# Substitutions in a minibinder against a bacterial protein

The target was a bacterial gamma-butyrobetaine hydroxylase-like N-terminal domain-containing protein.

Target sequence: MIEPLQIVEESERELSIGWSDGTETSYTAAELRRACPCAGCIDEWTGKKILDEAQVPDDLTIKHTSIVGRYALNFHFSDGHDTGIFSFNFLRELK

Starting binder sequence: GKIYSPDNPDETGFPNAGEWSDDNVDDLVRMHKRFPGQLRRLVKDGIISRRLFRRAMRKIRAQ

Computed backbone of the complex, before any changes:
């Protein structure tokens, strides 16, 4: 199983993850916000995106990152949105 | 800055992947209230069983 070995906030706008297979992925705060899987952003029954991605500014920041168990991250974004869980599998799927 | 290594404790107080069981279904209800719509992702990722998910959803609907 590929799992994170380290997660680094490179800046208020950028996160990087070093994976156990030796690869590294990078994410902007705006990318993460646009991909947020919470019920307010993606309809949990249909899987259709509710969020209008155009409303997410490119210069969005992450105010705080929390670790959820050993399987996910939660982000508090500068627009006040903080209801998503980004599993490590989900984060890999984005790249 | 660095925010995760395998040794870091969970700051949210939710159970880790291997700790989910019938004994902490109320933590799934709490997770749903804090992170709406995310329990299905936990099933998809194999973190909780479909049975445990259904039990949590029954409890959520009863509230």

All structures and binding outcomes here were computed, and none was measured.

Variant 1 made Y4→T + K44→E in the starting design, the first incumbent. Loop residue Y4 lay against target P4, I7 and I67, while K44 in helix 2 grazed target E93. This binder was predicted to stick less well than the incumbent. T4 kept a backbone hydrogen bond to target I7 but packed only against I67, suggesting that threonine was too small for this hydrophobic patch.

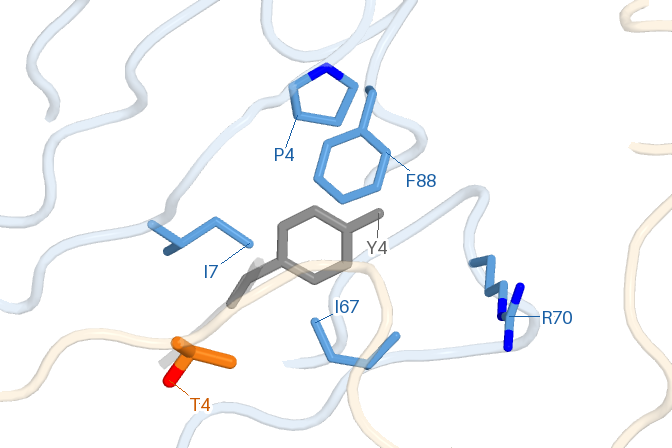
Y4→T, with the old side chain gray, the new one orange, and target residues including P4, I7 and I67 blue. These views use one predicted model apiece and draw its polar contacts as dashes; the text goes by what most predictions agree on, which may be fewer bonds.

Variant 2 carried R34→E + D45→E. R34 in helix 1 hydrogen-bonded to target N74 and formed a salt bridge with D82; D45 in helix 2 contacted target S87 and N89. Modelled association was far poorer than the incumbent's. E45 still bonded to target S87, but E34 had no lasting partner, probably because the target's acidic D82 repelled it.

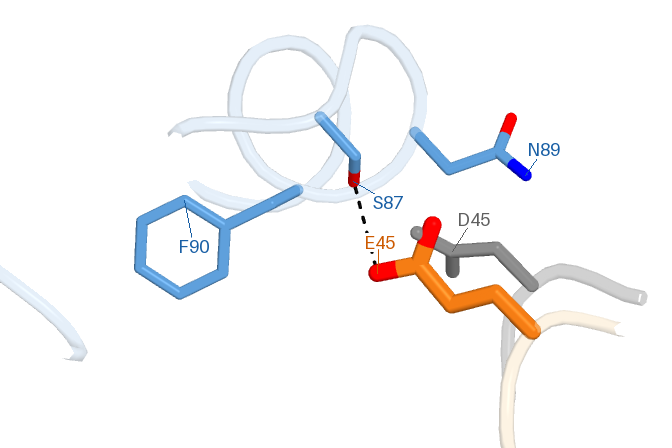
D45→E beside target S87, N89 and F90.

Variant 3 carried F35→W + R41→L. Loop residue F35 rested on target N74, T83 and I85, while R41 in helix 2 met target S87, F90 and E93. Together, the substitutions severely compromised predicted affinity, and no reliable complex emerged. Tryptophan may have crowded its site, and leucine could not replace the salt bridge to target E93.

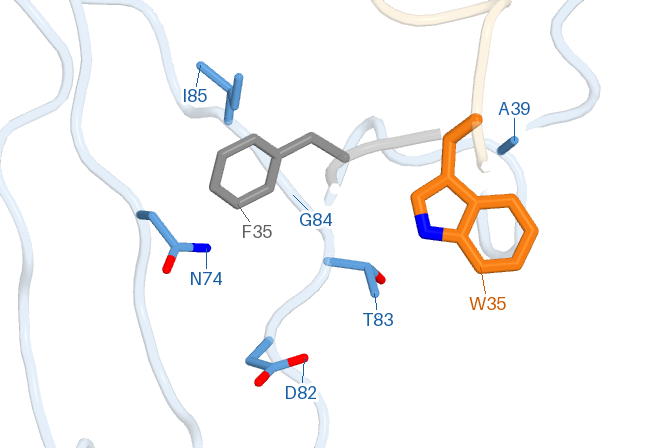
F35→W overlaid on the incumbent's pose, near target N74, T83 and I85.

Variant 4 carried F14→N + F35→D. Loop residue F14 brushed target V68, G69 and Y71, and F35 covered target T83 and I85. The binder was expected to stick far worse than the incumbent and could not be placed with confidence. Aspartate plausibly put an unwelcome charge on a partly nonpolar surface near target D82.

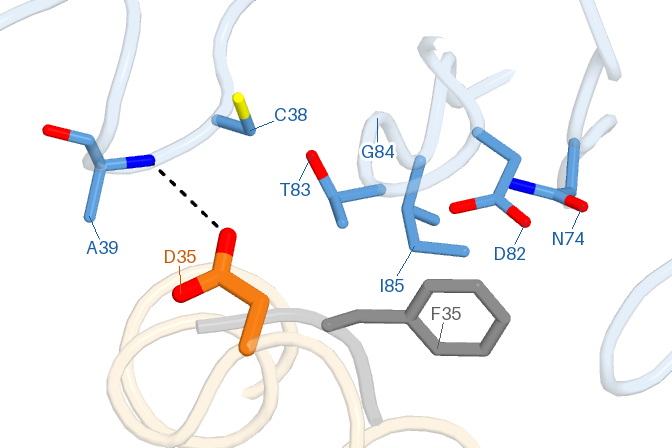
F35→D near target D82, T83 and I85.

Variant 5 carried G1→P + K2→R at the N-terminus. The backbone of G1 bonded to target E9, and K2 skimmed target Q6, I7 and V8. The variant was predicted to associate about as readily as the incumbent, which stayed. R2 took over the backbone bond and P1 touched target E10, apparently an even trade.

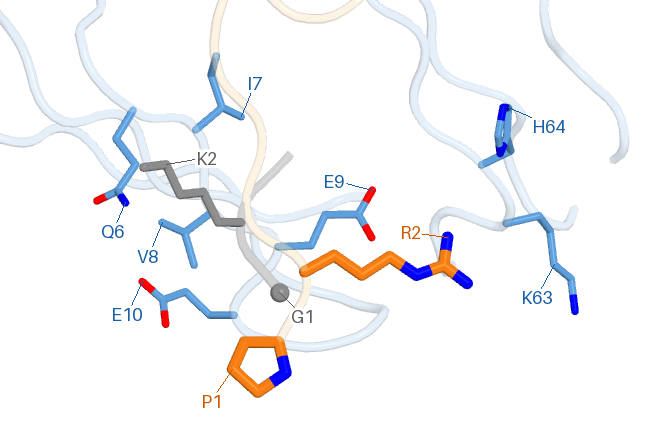
G1→P + K2→R alongside target Q6 through E10.

Variant 6 carried Y4→G + D45→N. Y4 covered target P4, I7 and I67, and D45 hydrogen-bonded to target S87. Computed affinity fell sharply below the incumbent's. There was no dependable structure to inspect, but glycine presumably removed the ring's packing and loosened the loop.

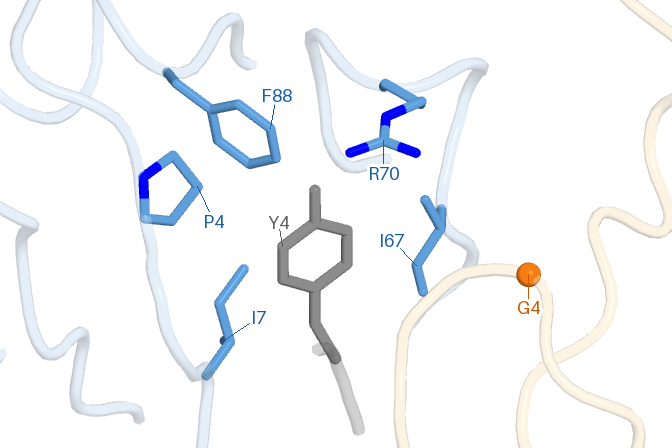
Y4→G overlaid on the incumbent's pose, near target P4, I7 and I67.

Variant 7 carried F14→Q + Q38→R. F14 lightly touched the target around V68; Q38 in helix 2 lay against target P37 and I85, bonding to the latter's backbone. This binder was predicted to hold far more weakly than the incumbent. Its placement was uncertain, though a long, charged arginine may have fitted poorly between those nonpolar residues.

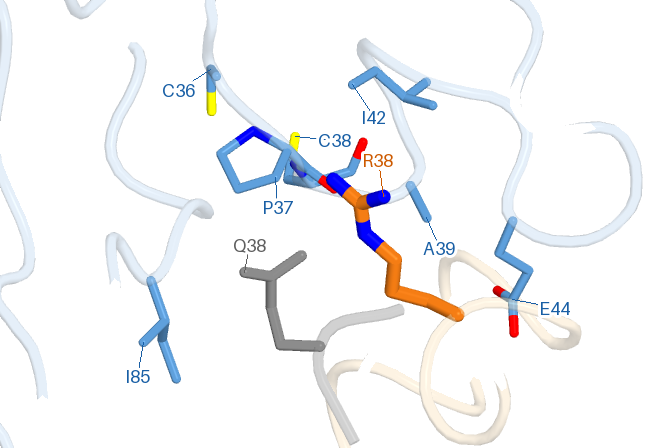
Q38→R overlaid on the incumbent's pose, near target P37, C38 and I85.

Variant 8 carried Q38→E + I47→L. Q38 bonded to the backbone of target I85, and loop residue I47 leaned on target Y71. The variant was modelled as associating less readily than the incumbent. L47 preserved its contact, whereas E38 bonded to target Y71 and binder P15 stopped doing so. Glutamate lacks glutamine's hydrogen-bond donor, which might explain the rearrangement.

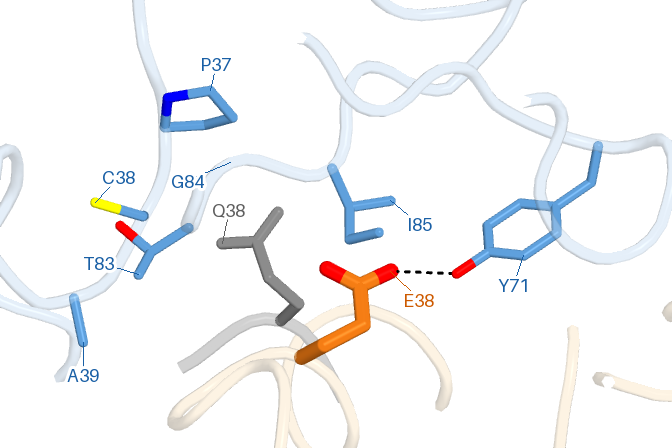
Q38→E among target P37, Y71 and I85.

Variant 9 carried P6→Y + Q38→L. Loop residue P6 contacted target L5 and R70, while Q38 met target P37 and I85. The pair gave a predicted affinity far below the incumbent's. No trustworthy binding mode was found, so contacts could not explain the loss.

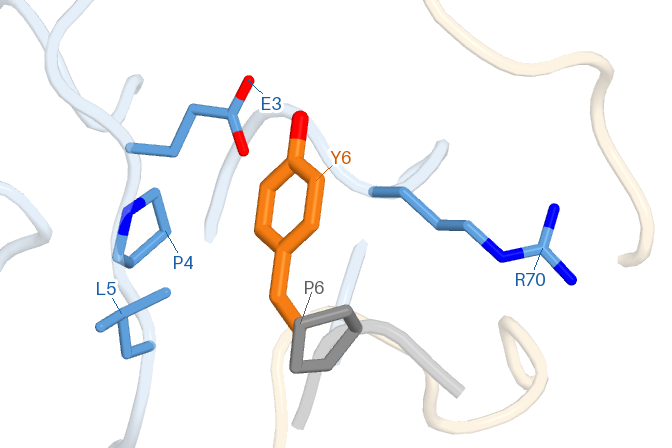
P6→Y near target P4, L5 and R70.

Variant 10 carried Y4→W + Q38→M, replacing the ring on target P4, I7 and I67 and the amide on target P37 and I85. The binder was expected to stick about as well as the incumbent, which was retained. W4 additionally reached target L5, and M38 exchanged a hydrogen bond for packing against target C38 and G84. Both sites seemed to tolerate these hydrophobic replacements.

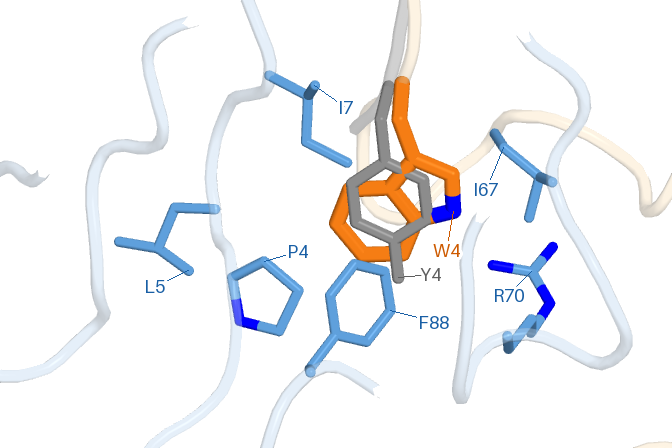
Y4→W beside target P4, L5, I7 and I67.

Variant 11 carried I3→V + N16→T, both in loops. I3 contacted target I7, E9 and T65, and N16 rested on target R70. The variant was predicted to associate more readily and became the incumbent. V3 now faced target Q6 and V8, binder K2 and Y4 bonded to target E9, and T16 added target G69. A shifted fit along the target's strand may have helped, although neither substitution was tested alone.

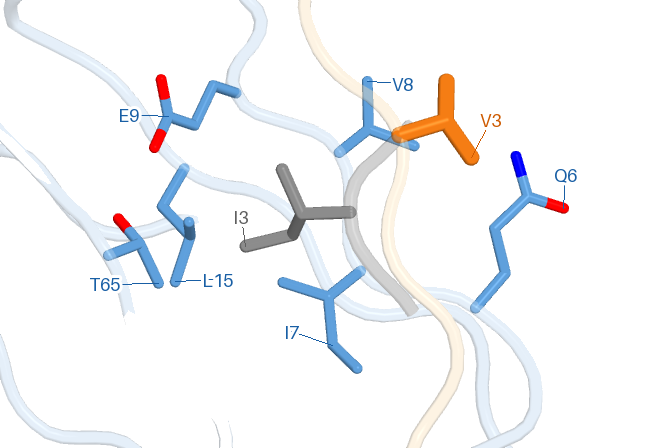
I3→V alongside target Q6, I7, V8 and E9.

Variant 12 carried K2→R + P6→L. In the new incumbent, K2 paired with the backbone of target E9, and P6 sat against target P4, I7 and F88. The substitutions improved computed affinity, and both were carried forward. R2 kept lysine's contacts, while L6 traded target I7 for packing and a backbone hydrogen bond with target R70, a possible source of the gain.

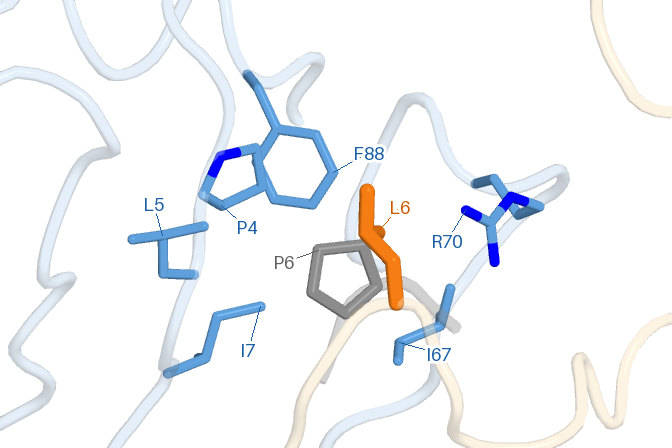
P6→L among target P4, R70 and F88.

Variant 13 carried R34→L + I47→E. R34 bonded to target N74 and D82, and I47 lay on target Y71. This binder was predicted to stick far worse than the incumbent. L34 merely grazed target T83, and E47 made no stable contact. Losing a salt bridge and a hydrophobic contact together was the likely cause.

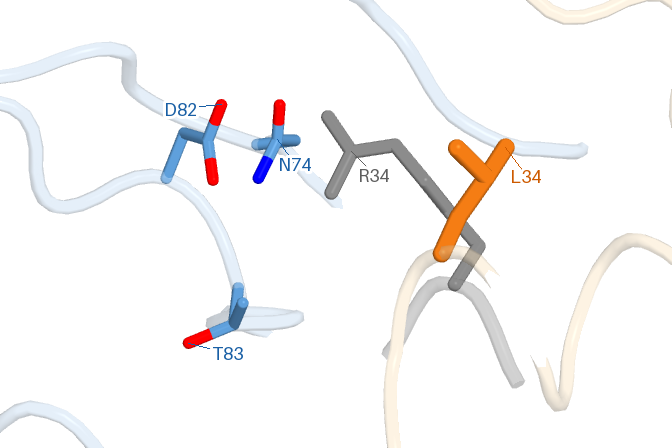
R34→L near target N74, D82 and T83.

Variant 14 carried L6→D + T16→D. L6 touched target P4, R70 and F88, and T16 touched target G69 and R70. In the model, the variant associated far less readily than the incumbent. D16 gained a salt bridge to target R70, but D6 scarcely reached the target, suggesting that the new charge pair could not repay the lost packing.

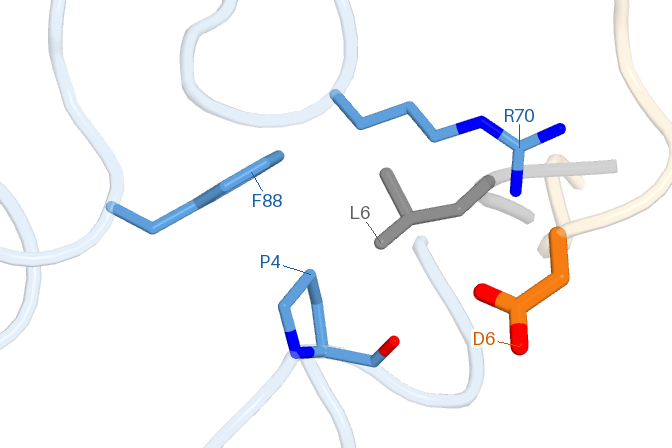
L6→D near target P4, R70 and F88.

Variant 15 carried T12→W + L42→Y. Loop residue T12 skimmed target I67, V68 and G69, while L42 in helix 2 pressed against target Y71. Expected affinity dropped far below the incumbent's. W12 bonded to target S66, Y42 moved to target I85, and binder R34 lost its bond to target N74. The larger rings may have pushed neighbors out of position.

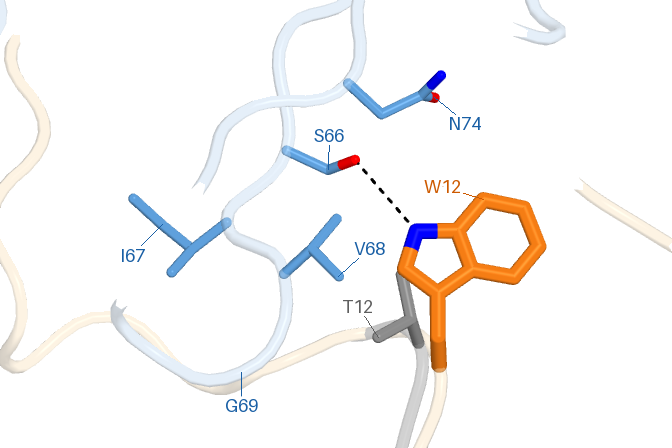
T12→W beside target S66, I67 and V68.

Variant 16 carried F14→I + P15→V. F14 now rested on target V68, and the backbone of its loop neighbor P15 bonded to target Y71. The binder was predicted to hold much less well than the incumbent, with no credible docked arrangement. Two β-branched residues may have distorted a loop that proline had braced.

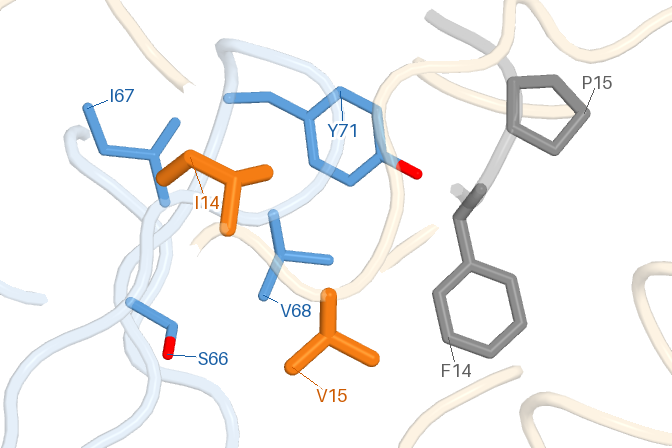
F14→I + P15→V overlaid on the incumbent's pose, near target V68 and Y71.

Variant 17 carried L6→P + Q38→A. L6 contacted target P4, R70 and F88, and Q38 bonded to the backbones of target P37 and I85. The variant was computed to associate more readily and became the incumbent. P6 regained target I7, A38 and binder M31 packed against target I85, and binder R34 against target D82. Alanine perhaps let the helices settle closer, offsetting the lost hydrogen bonds.

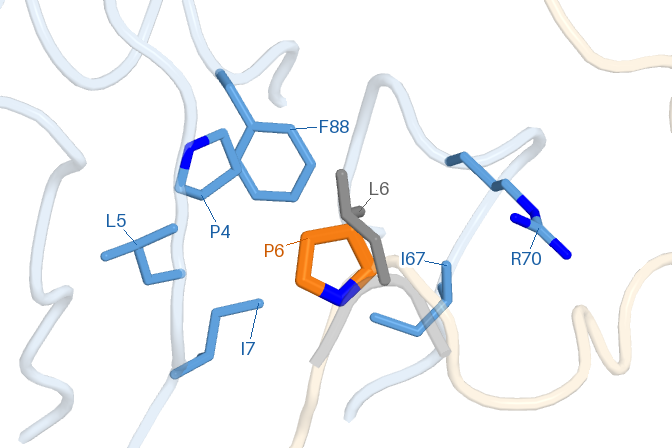
L6→P among target P4, I7 and F88.

Variant 18 carried F35→G + I47→M. F35 covered target N74, T83 and I85, and I47 touched target Y71. These substitutions left predicted affinity far below the incumbent's, and the complex could not be modelled reliably. Removing the ring probably left a gap, though methionine may also have contributed.

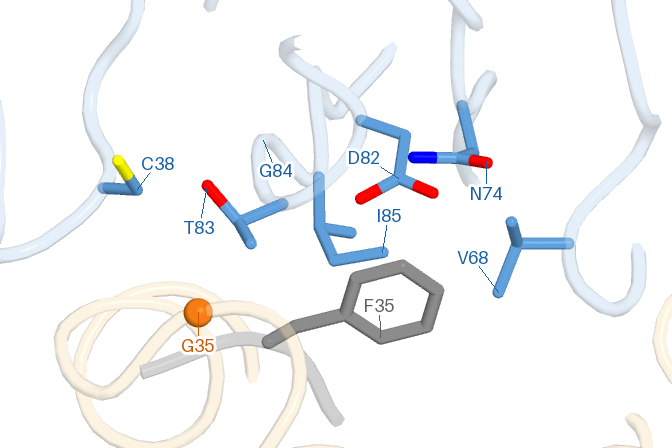
F35→G near target N74, T83 and I85.

Variant 19 carried P6→L + D7→S. P6 lay against target P4, I7 and F88, and loop residue D7 formed a salt bridge with target R70. The binder was expected to stick about as well as the incumbent, which remained. L6 engaged target R70 as S7 largely released it, so the effects may have cancelled.

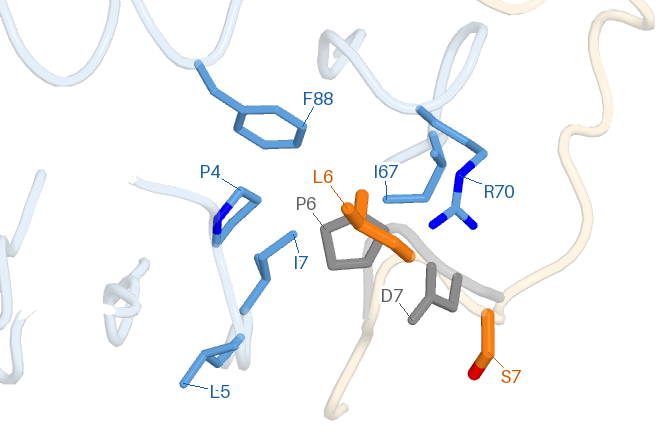
P6→L + D7→S near target P4, R70 and F88.

The best design was variant 17, predicted to bind far better than the start. Its net changes were K2→R + I3→V + N16→T + Q38→A.

Final binder sequence: GRVYSPDNPDETGFPTAGEWSDDNVDDLVRMHKRFPGALRRLVKDGIISRRLFRRAMRKIRAQ

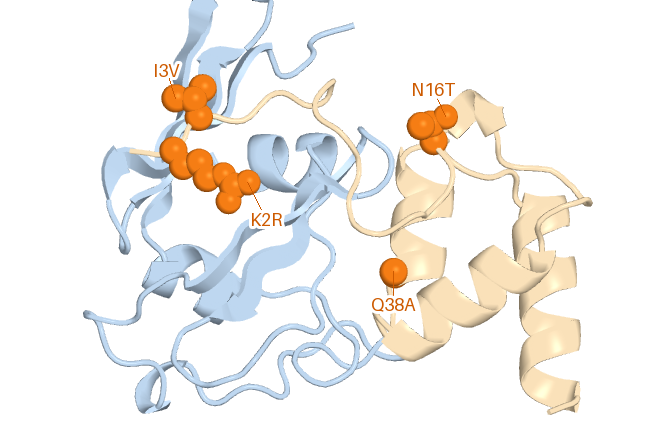
The final complex, with the target pale blue, the binder pale orange and side chains that differ from the start as orange spheres.

The predictions favor a binder whose N-terminal backbone pairs with target I7 and E9, with an aromatic residue at binder position 4 and proline or leucine at 6, facing target P4 and F88. Along the binder's loop, they favor keeping F14 on target V68, P15 bonded to target Y71, and T16 beside target G69 and R70.

Further along, they favor arginine at binder position 34 for target D82 and N74, phenylalanine at 35 for target T83 and I85, and a small alanine at 38. The binder's aliphatic L42 and I47 suit target Y71, while its R41 and D45 supply polar partners for target E93 and S87.

They disfavor acids at binder positions 6, 34, 35, 38 and 47, small residues at 4 and 35, and bulkier rings at 12, 35 and 42. Because every substitution came with a partner, each of these preferences remains an inference.